Engineer: This site on dTDP-4-dehydrorhamnose 3,5-epimerase, from Alphaproteobacteria, mixes prolines and aromatic rings with charged side chains. How does a 68-residue minibinder cover the greasy parts while accommodating the polar ones?

The target is: MQVLNTDIPGVRIVDPGRHMDDRGWLSEVWSQQTLADAGLDVTFTQDNLTFSPMPGVVRALHYQIPPEVQGKLITCLTGAIYDVALDIRVGSPTYGQHFALELRADHPRQLWVPPGLAHGYCSIKPDSMVLYKLTAPYDTHGAFGVLWNDPALEIDWPVSGDHAIVNGRDSAWPHLAELDSPFRWEE

The starting binder is: GMSKEDRALLDALVAELLAKKTLSAWKKVILKIYLTFVDKGVMEEVDAYMREVKKELDAMGPEDDDDQ

Co-folded model of the target and the binder:
């Protein structure tokens, strides 16, 4: 297993690898001890699956405020997604910057998104299935977001605005300039 | 620990929250509570209090509101 830092502090690429033989492969998509040994000592309490039948499905950019603040380990099980983490920790050296990574079913790498970031993705291929491992359960009262296509973010989504499949809620989040983030950077 | 002034402020904000009826209104006041206390070094007390308030909100259930 390899864990790589990104330019956004705390956002990490996780590669559990694949054990290949004549029947195919096995990948340890999650092992609490292996992640802890690699410097990600976290406890997941809820797993979610999403299924996006069409390419261009946008589910972004989401965060959850205290008390149920979420870290997320994102794995693409089928298809492919353009996965995005946006830093909304007030005082962060990378506040308002994002990291984007293509996650694919044919590659074992995953993205770790720590608490204090907004997260979302756009499906690249049809029939994209994504596993979210979450450090806290969904909290209806604390679910917020940042507008996915805010021009100030400069996110190169692999879908044009006219062809994005996005729900009303995700189309209505505030721009970054109007965001009141409850997250604080810890030097 | 939380000062007497901060506890009184939190109690007042929670009273404002419980007077609201829609999910949209609840979320706005909940965010206001966290923004009010985020820089005061009392987030563990606020979290504990809000976990109990959340149970009460869940028991009440929101009235119909506009979807966002």
């Amino acid at each position: 297993m390899q864990v790589l830092n990104t330019d956004i502090p705390g956002v990490r690429i996780v590669d559990p690898g694949r054990h290949m033989d004549d029947r195919g492969w096995l990948s340890e998509v999650w092992s609490q001890q292996t992640l802890a040994d690699a410097g990600l000592d976290v406890t997941f309490t809820q797993d979610n699956l999403t299924f996006s039948p069409m390419p261009g499905v946008v589910r972004a950019l989401h965060y959850q405020i205290p008390p149920e603040v979420q870290g997320k380990l994102i794995t693409c099980l089928t298809g492919a997604i353009y996965d995005v983490a946006l830093d909304i920790r007030v005082g962060s050296p990378t506040y308002g910057q994002h990291f984007a990574l293509e996650l694919r079913a044919d590659h074992p790498r995953q993205l770790w998104v720590p608490p204090g970031l907004a997260h979302g993705y756009c499906s690249i291929k049809p029939d994209s299935m994504v596993l979210y491992k979450l450090t806290a359960p969904y909290d209806t009262h604390g679910a917020f977001g940042v507008l996915w296509n805010d021009p100030a973010l400069e996110i190169d989504w692999p879908v044009s605005g006219d062809h994005a499949i996005v729900n009303g809620r995700d189309s209505a989040w505030p721009h970054l300039a109007e965001l009141d983030s409850p997250f604080r950077w810890e030097e | 620990g939380m000062s007497k002034e901060d506890r009184a402020l939190l109690d007042a904000l929670v009273a404002e929250l419980l007077a609201k009826k829609t999910l949209s209104a609840w979320k706005k006041v909940i965010l206001k509570i966290y923004l009010t206390f985020v820089d005061k070094g009392v987030m563990e007390e606020v979290d504990a209090y809000m976990r109990e308030v959340k149970k009460e909100l869940d028991a009440m259930g929101p009235e119909d509101d506009d979807d966002q």

Analyst: It presents its second and third helices to the site. All the structures and outcomes here are computed predictions, with nothing measured. Each variant is built on and compared with the best design so far, the reference.

Engineer: In helix 2, the binder's Leu31 rests against the target's Ile65, Phe144 and Pro182. How does L31V affect the favourability of binding?

Analyst: It is predicted to go down. Valine keeps only Phe144, and the binder's Met43 also leaves the target's Pro66. The shorter side chain probably cannot span this hydrophobic patch.

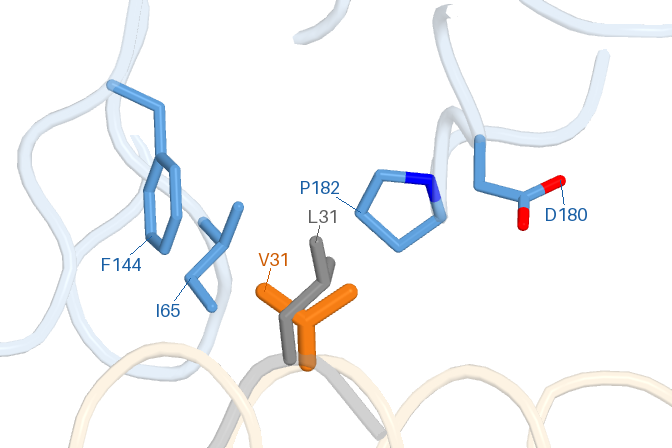
L31V, with the old side chain gray, the new one orange, and the target's Ile65, Phe144, Asp180 and Pro182 blue. Here and below, any dashes link polar atoms that lie close in one sampled model; a bond that most other predictions lack is treated as absent in the text.

Engineer: On the same helix, Lys27 lies against the target's His141 and Phe144 and hydrogen-bonds to the backbone of Ala143. Is K27L expected to enhance or reduce affinity?

Analyst: It is expected to reduce it greatly, and no reliable binding arrangement emerges. Leucine offers hydrocarbon but no amine, so the lost hydrogen bond is a plausible cause.

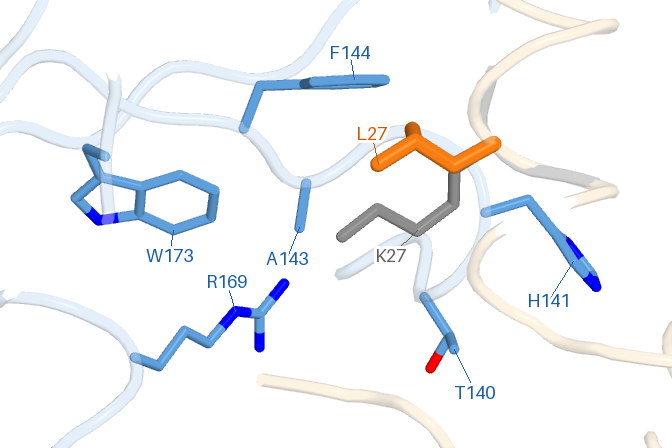
K27L, overlaid on the reference pose, near the target's His141, Ala143 and Phe144.

Engineer: Would L31R, replacing the binder's leucine on that hydrophobic patch, leave binding unaffected?

Analyst: No, predicted binding drops. Arginine keeps the target's Phe144 and hydrogen-bonds to Tyr63 and the Asp180 backbone, but gives up Ile65 and Pro182. The polar bonds apparently do not repay the lost packing.

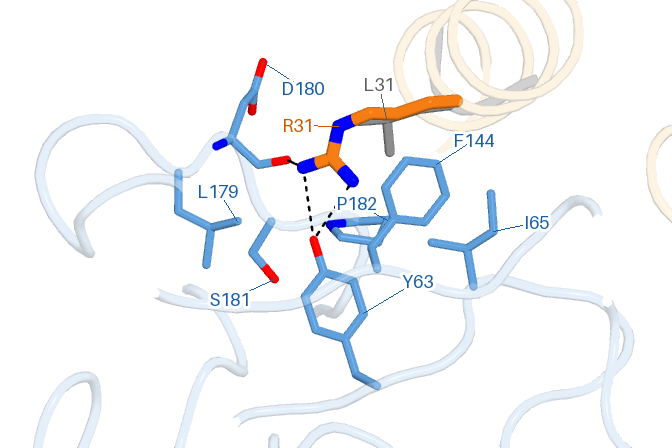
L31R among the target's Tyr63, Ile65, Phe144, Asp180 and Pro182.

Engineer: In helix 3, the binder's Leu57 leans on the target's His141. What does L57A do to favourability?

Analyst: It falls in the prediction. Alanine only grazes His141, and the binder's Asp58 loses its hydrogen bond to that ring. A methyl group seems too small to support it.

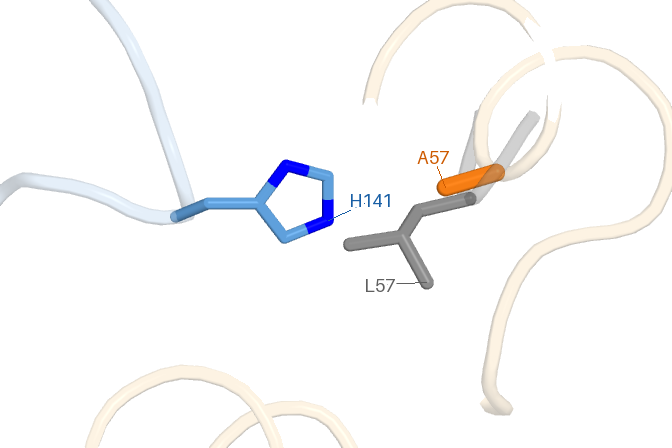
L57A beside the target's His141.

Engineer: Leu23, in helix 2, contacts the target's Thr140 and His141. Is L23I likely to be enhancing or reducing?

Analyst: It is expected to be neither, so the reference stands. Isoleucine just brushes Thr140, which suggests that close packing here is dispensable.

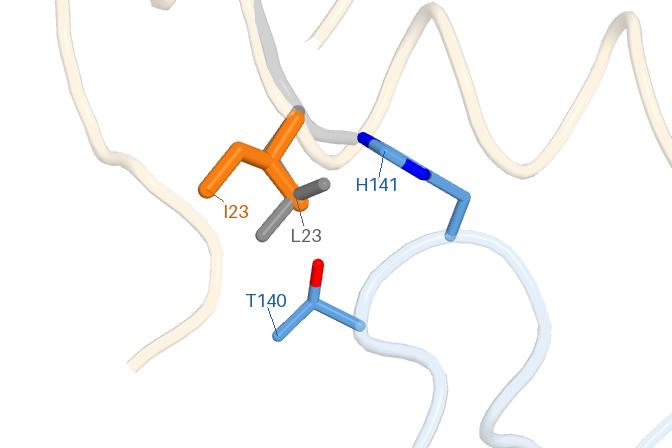
L23I near the target's Thr140 and His141.

Engineer: In helix 3, Met43 touches the target's Pro66, while Lys54 forms a salt bridge with its Glu68 and touches His141. Would M43L+K54Y leave binding as it is?

Analyst: No, it is predicted to rise, and this becomes the reference. The binder's Leu43 has no persistent contact, while Tyr54 lies against the target's Pro67 and His141. An aromatic face suits both rings and may outweigh the salt bridge, though neither change appears alone.

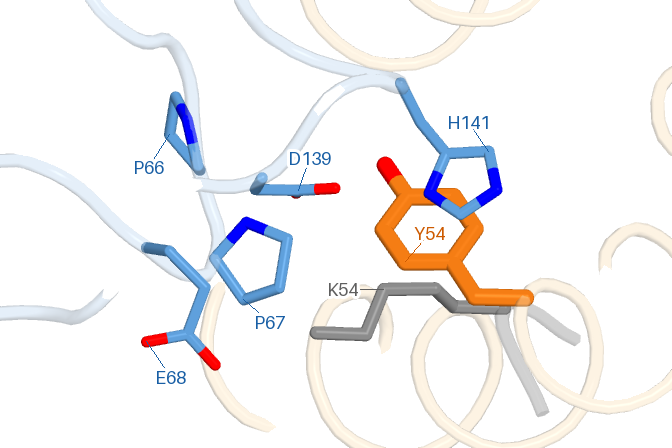
K54Y with the target's Pro66, Pro67, Glu68 and His141.

Engineer: The binder's Leu31 still covers its patch, and Asp39, in the loop after helix 2, pairs with the target's Arg184. How does favourability respond to L31F+D39G?

Analyst: It drops steeply in the model. Phenylalanine keeps leucine's partners and adds the target's Tyr63 and Asp180, but glycine forfeits the salt bridge. The binder's Tyr34 gains the target's Pro67, while Leu35 loses Pro182. Crowding, the missing charge or a looser loop could each be responsible.

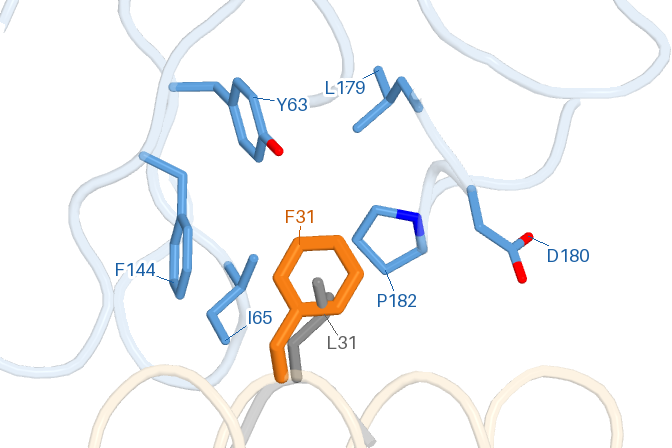
L31F among the target's Tyr63, Ile65, Phe144, Asp180 and Pro182.

Engineer: Should L57F, at the binder's leucine against the target's His141, enhance or reduce affinity?

Analyst: The expectation is a reduction. Phenylalanine makes no lasting contact, and the binder's Asp58 again loses its bond to His141. Taken with alanine, this suggests that leucine's particular shape matters.

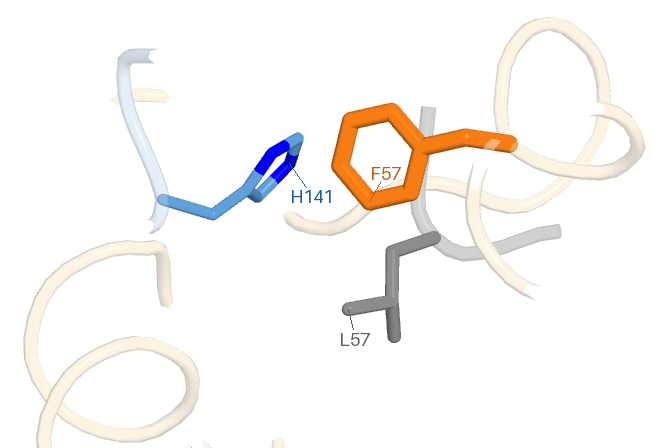
L57F beside the target's His141.

Engineer: In helix 2 of the reference, Leu23 only skims the target's Thr140, and Tyr34 sits on its Pro66. Is binding indifferent to L23F+Y34F?

Analyst: No, a large drop is predicted. The binder's Phe23 meets Thr140, and Phe34 reaches Ile65, Pro66 and Pro182. However, its Leu31 loses Ile65 and Pro182, and Lys27 loses His141. The new rings may displace established contacts, but their effects cannot be separated.

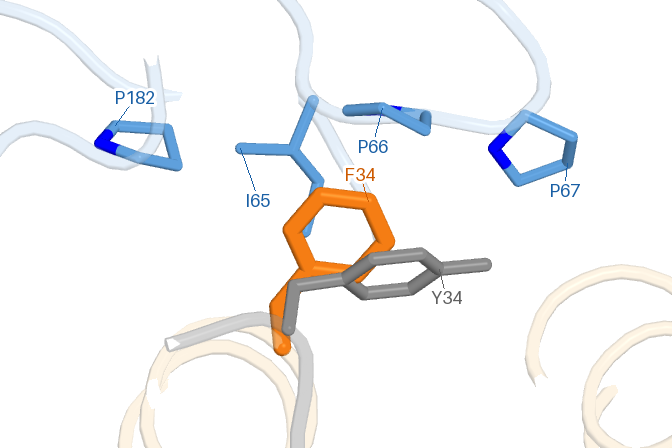
Y34F with the target's Ile65, Pro66, Pro67 and Pro182.

Engineer: How is favourability affected by Y34Q, which replaces the binder's ring on the target's Pro66?

Analyst: It is computed to decline. Glutamine still touches Pro66 and hydrogen-bonds to its backbone, but a slim amide probably covers proline less well than a ring does.

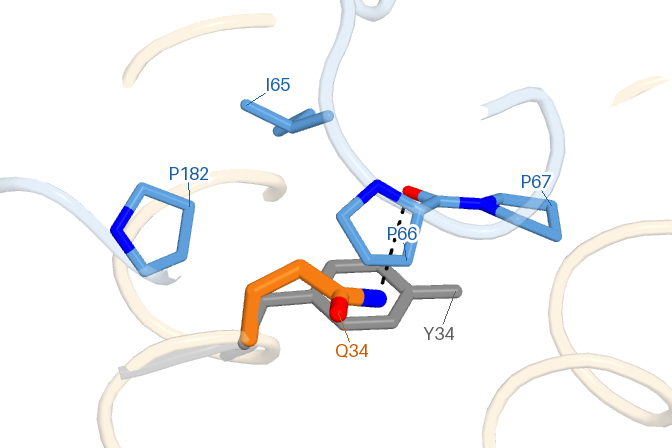
Y34Q near the target's Ile65, Pro66 and Pro67.

Engineer: Ile30, in helix 2, contacts the target's His141, with the binder's Tyr34 on Pro66 a turn away. Is I30V+Y34F enhancing or reducing?

Analyst: It is expected to be strongly reducing, with no dependable placement of the binder. Both variants carrying Y34F fare badly, so the missing hydroxyl is suspect, but each includes another change. Trimming Ile30 could matter too.

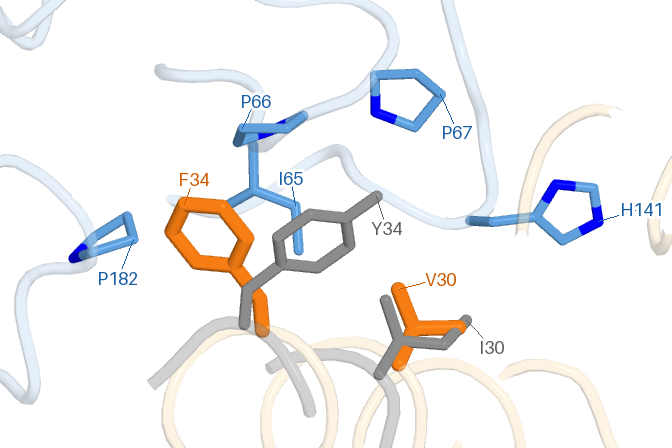
I30V+Y34F near the target's Pro66, Pro67 and His141.

Engineer: Would binding be unaffected by Y34R, at that same contact with the target's Pro66?

Analyst: No, modelled binding falls sharply. Arginine still touches Pro66, but the binder's Leu31 loses the target's Ile65. A flexible, charged chain may suit this nonpolar surface poorly, though the contacts hardly explain so large a loss.

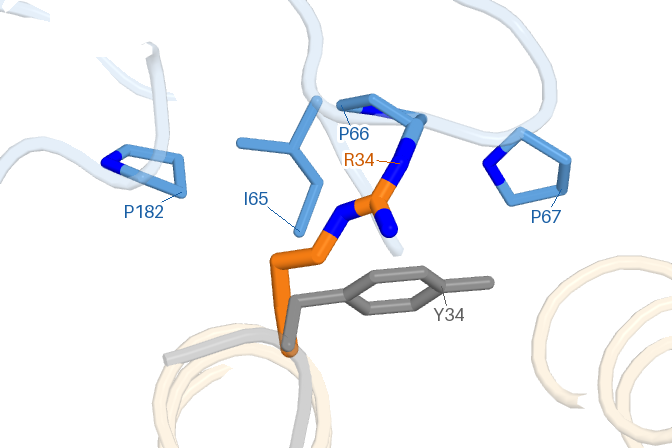
Y34R near the target's Ile65, Pro66 and Pro182.

Engineer: Arg51, in helix 3, touches the target's Pro67 and pairs with Glu68. If it changes along with the binder's Leu31 on the hydrophobic patch, what does L31A+R51Y do to favourability?

Analyst: It goes far down in the prediction, and the binder's position becomes uncertain. Alanine probably leaves the patch bare, as valine partly does, and tyrosine cannot form the salt bridge. Their shares are unknown.

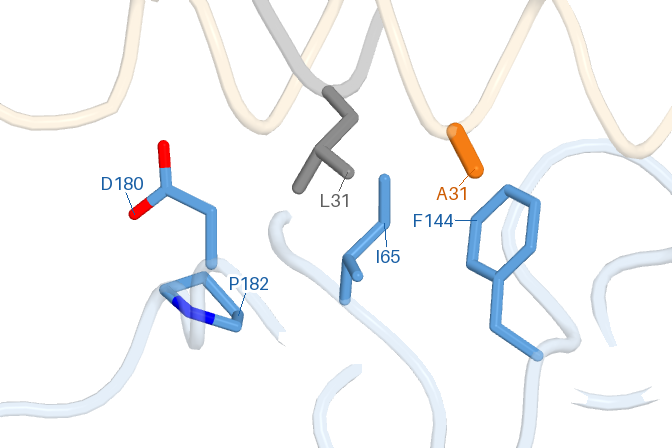
L31A facing the target's Ile65, Phe144 and Pro182.

Engineer: Asp47, also in helix 3, lies against the target's Pro67. Which way should D47N move affinity?

Analyst: It is expected to enhance it, and the reference now includes this change. Asparagine keeps Pro67, and the binder's Leu43 settles onto the target's Pro66. A neutral amide is probably easier to bury beside proline than a carboxylate.

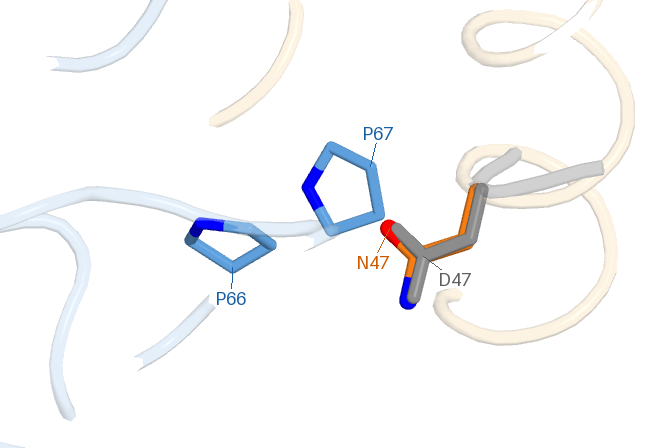
D47N beside the target's Pro66 and Pro67.

Engineer: The binder's terminal Gln68 has no regular contact with the target. Would Q68N leave binding unaffected?

Analyst: Yes, predicted binding is essentially the same, and the reference stays. Asparagine also finds no stable partner, so shortening this side chain presumably matters little.

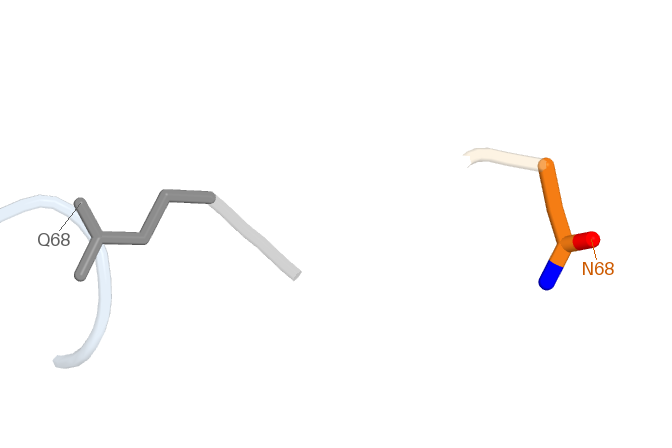
Q68N, with the old binder overlaid on the new pose and no target residue near enough to draw.

Engineer: Trp26, in helix 2, initially touches the target's His141 but has no consistent contact in the reference. How does W26R affect favourability?

Analyst: It is predicted to go up, giving a new reference. Arginine only grazes His141. The binder's Leu23 regains the target's Thr140 and His141, and Tyr34 regains Pro67, although Asp58 loses its bond to His141. Removing the bulky ring may let the helix seat better, so the benefit looks indirect.

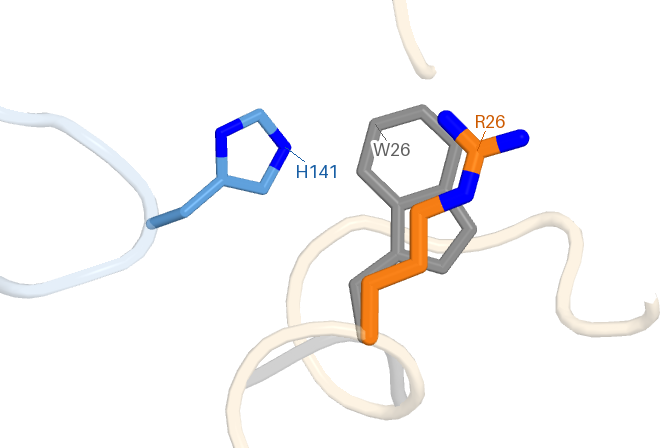
W26R near the target's His141.

Engineer: The binder's Asn47 rests on the target's Pro67. Its Tyr54 touches Pro67, Asp139 and His141, and now hydrogen-bonds to Asp139. Is N47L+Y54L expected to enhance or reduce affinity?

Analyst: It is expected to reduce it heavily. Leu47 touches the target's Pro66 and Pro67, and Leu54 keeps Pro67 and His141 but loses Asp139. The binder's Leu43 leaves Pro66, while Tyr34 trades Pro67 for Ile65 and a hydrogen bond to the Pro66 backbone. Losing tyrosine's ring and hydroxyl is a plausible cause, but position 47 may contribute.

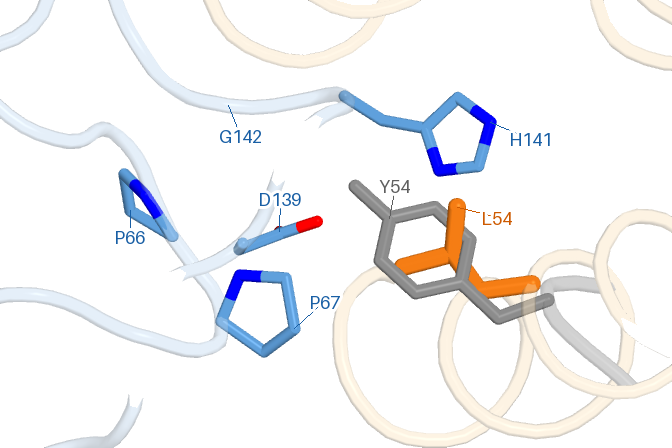
Y54L with the target's Pro67, Asp139 and His141.

Engineer: Which design comes out best overall?

Analyst: The one carrying W26R+M43L+D47N+K54Y. It is predicted to bind far better than the start, with a confidently modelled interface.

Its sequence is: GMSKEDRALLDALVAELLAKKTLSARKKVILKIYLTFVDKGVLEEVNAYMREVYKELDAMGPEDDDDQ

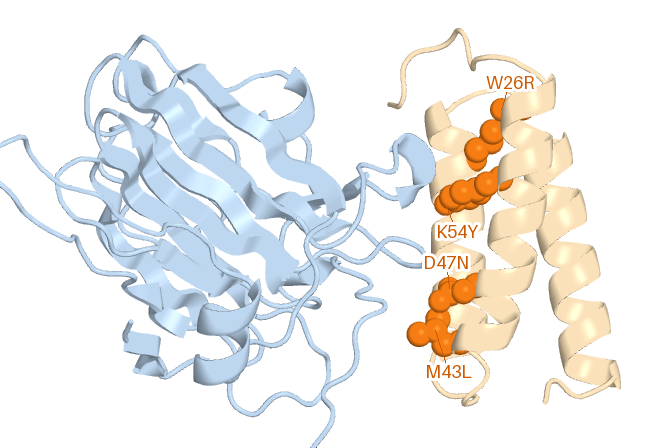
The final complex, with the target pale blue, the binder pale orange and side chains that differ from the start as orange spheres.

Engineer: What does this target want from a binder?

Analyst: On helix 2, the predictions favor leucine at 31 for the target's Ile65, Phe144 and Pro182, and tyrosine at 34 for Pro66 and Pro67. They also favor lysine at 27, which combines packing with a hydrogen bond to the Ala143 backbone. Position 23 accepts leucine or isoleucine, and 26 prefers arginine to tryptophan.

On helix 3, they favor a neutral amide at 47 beside the target's Pro67, and leucine at 57 against His141. Tyrosine at 54 bridges Pro67, Asp139 and His141, though its support comes only from paired changes. The binder's Ile30 on His141 and Asp39 opposite Arg184 also remain, without evidence isolating either.

The predictions argue against shrinking or charging position 31, replacing Lys27 with plain hydrocarbon, giving up the ring at 34, and making 57 much smaller or bulkier. An extra contact is no sure gain here, especially when neighbouring residues lose theirs.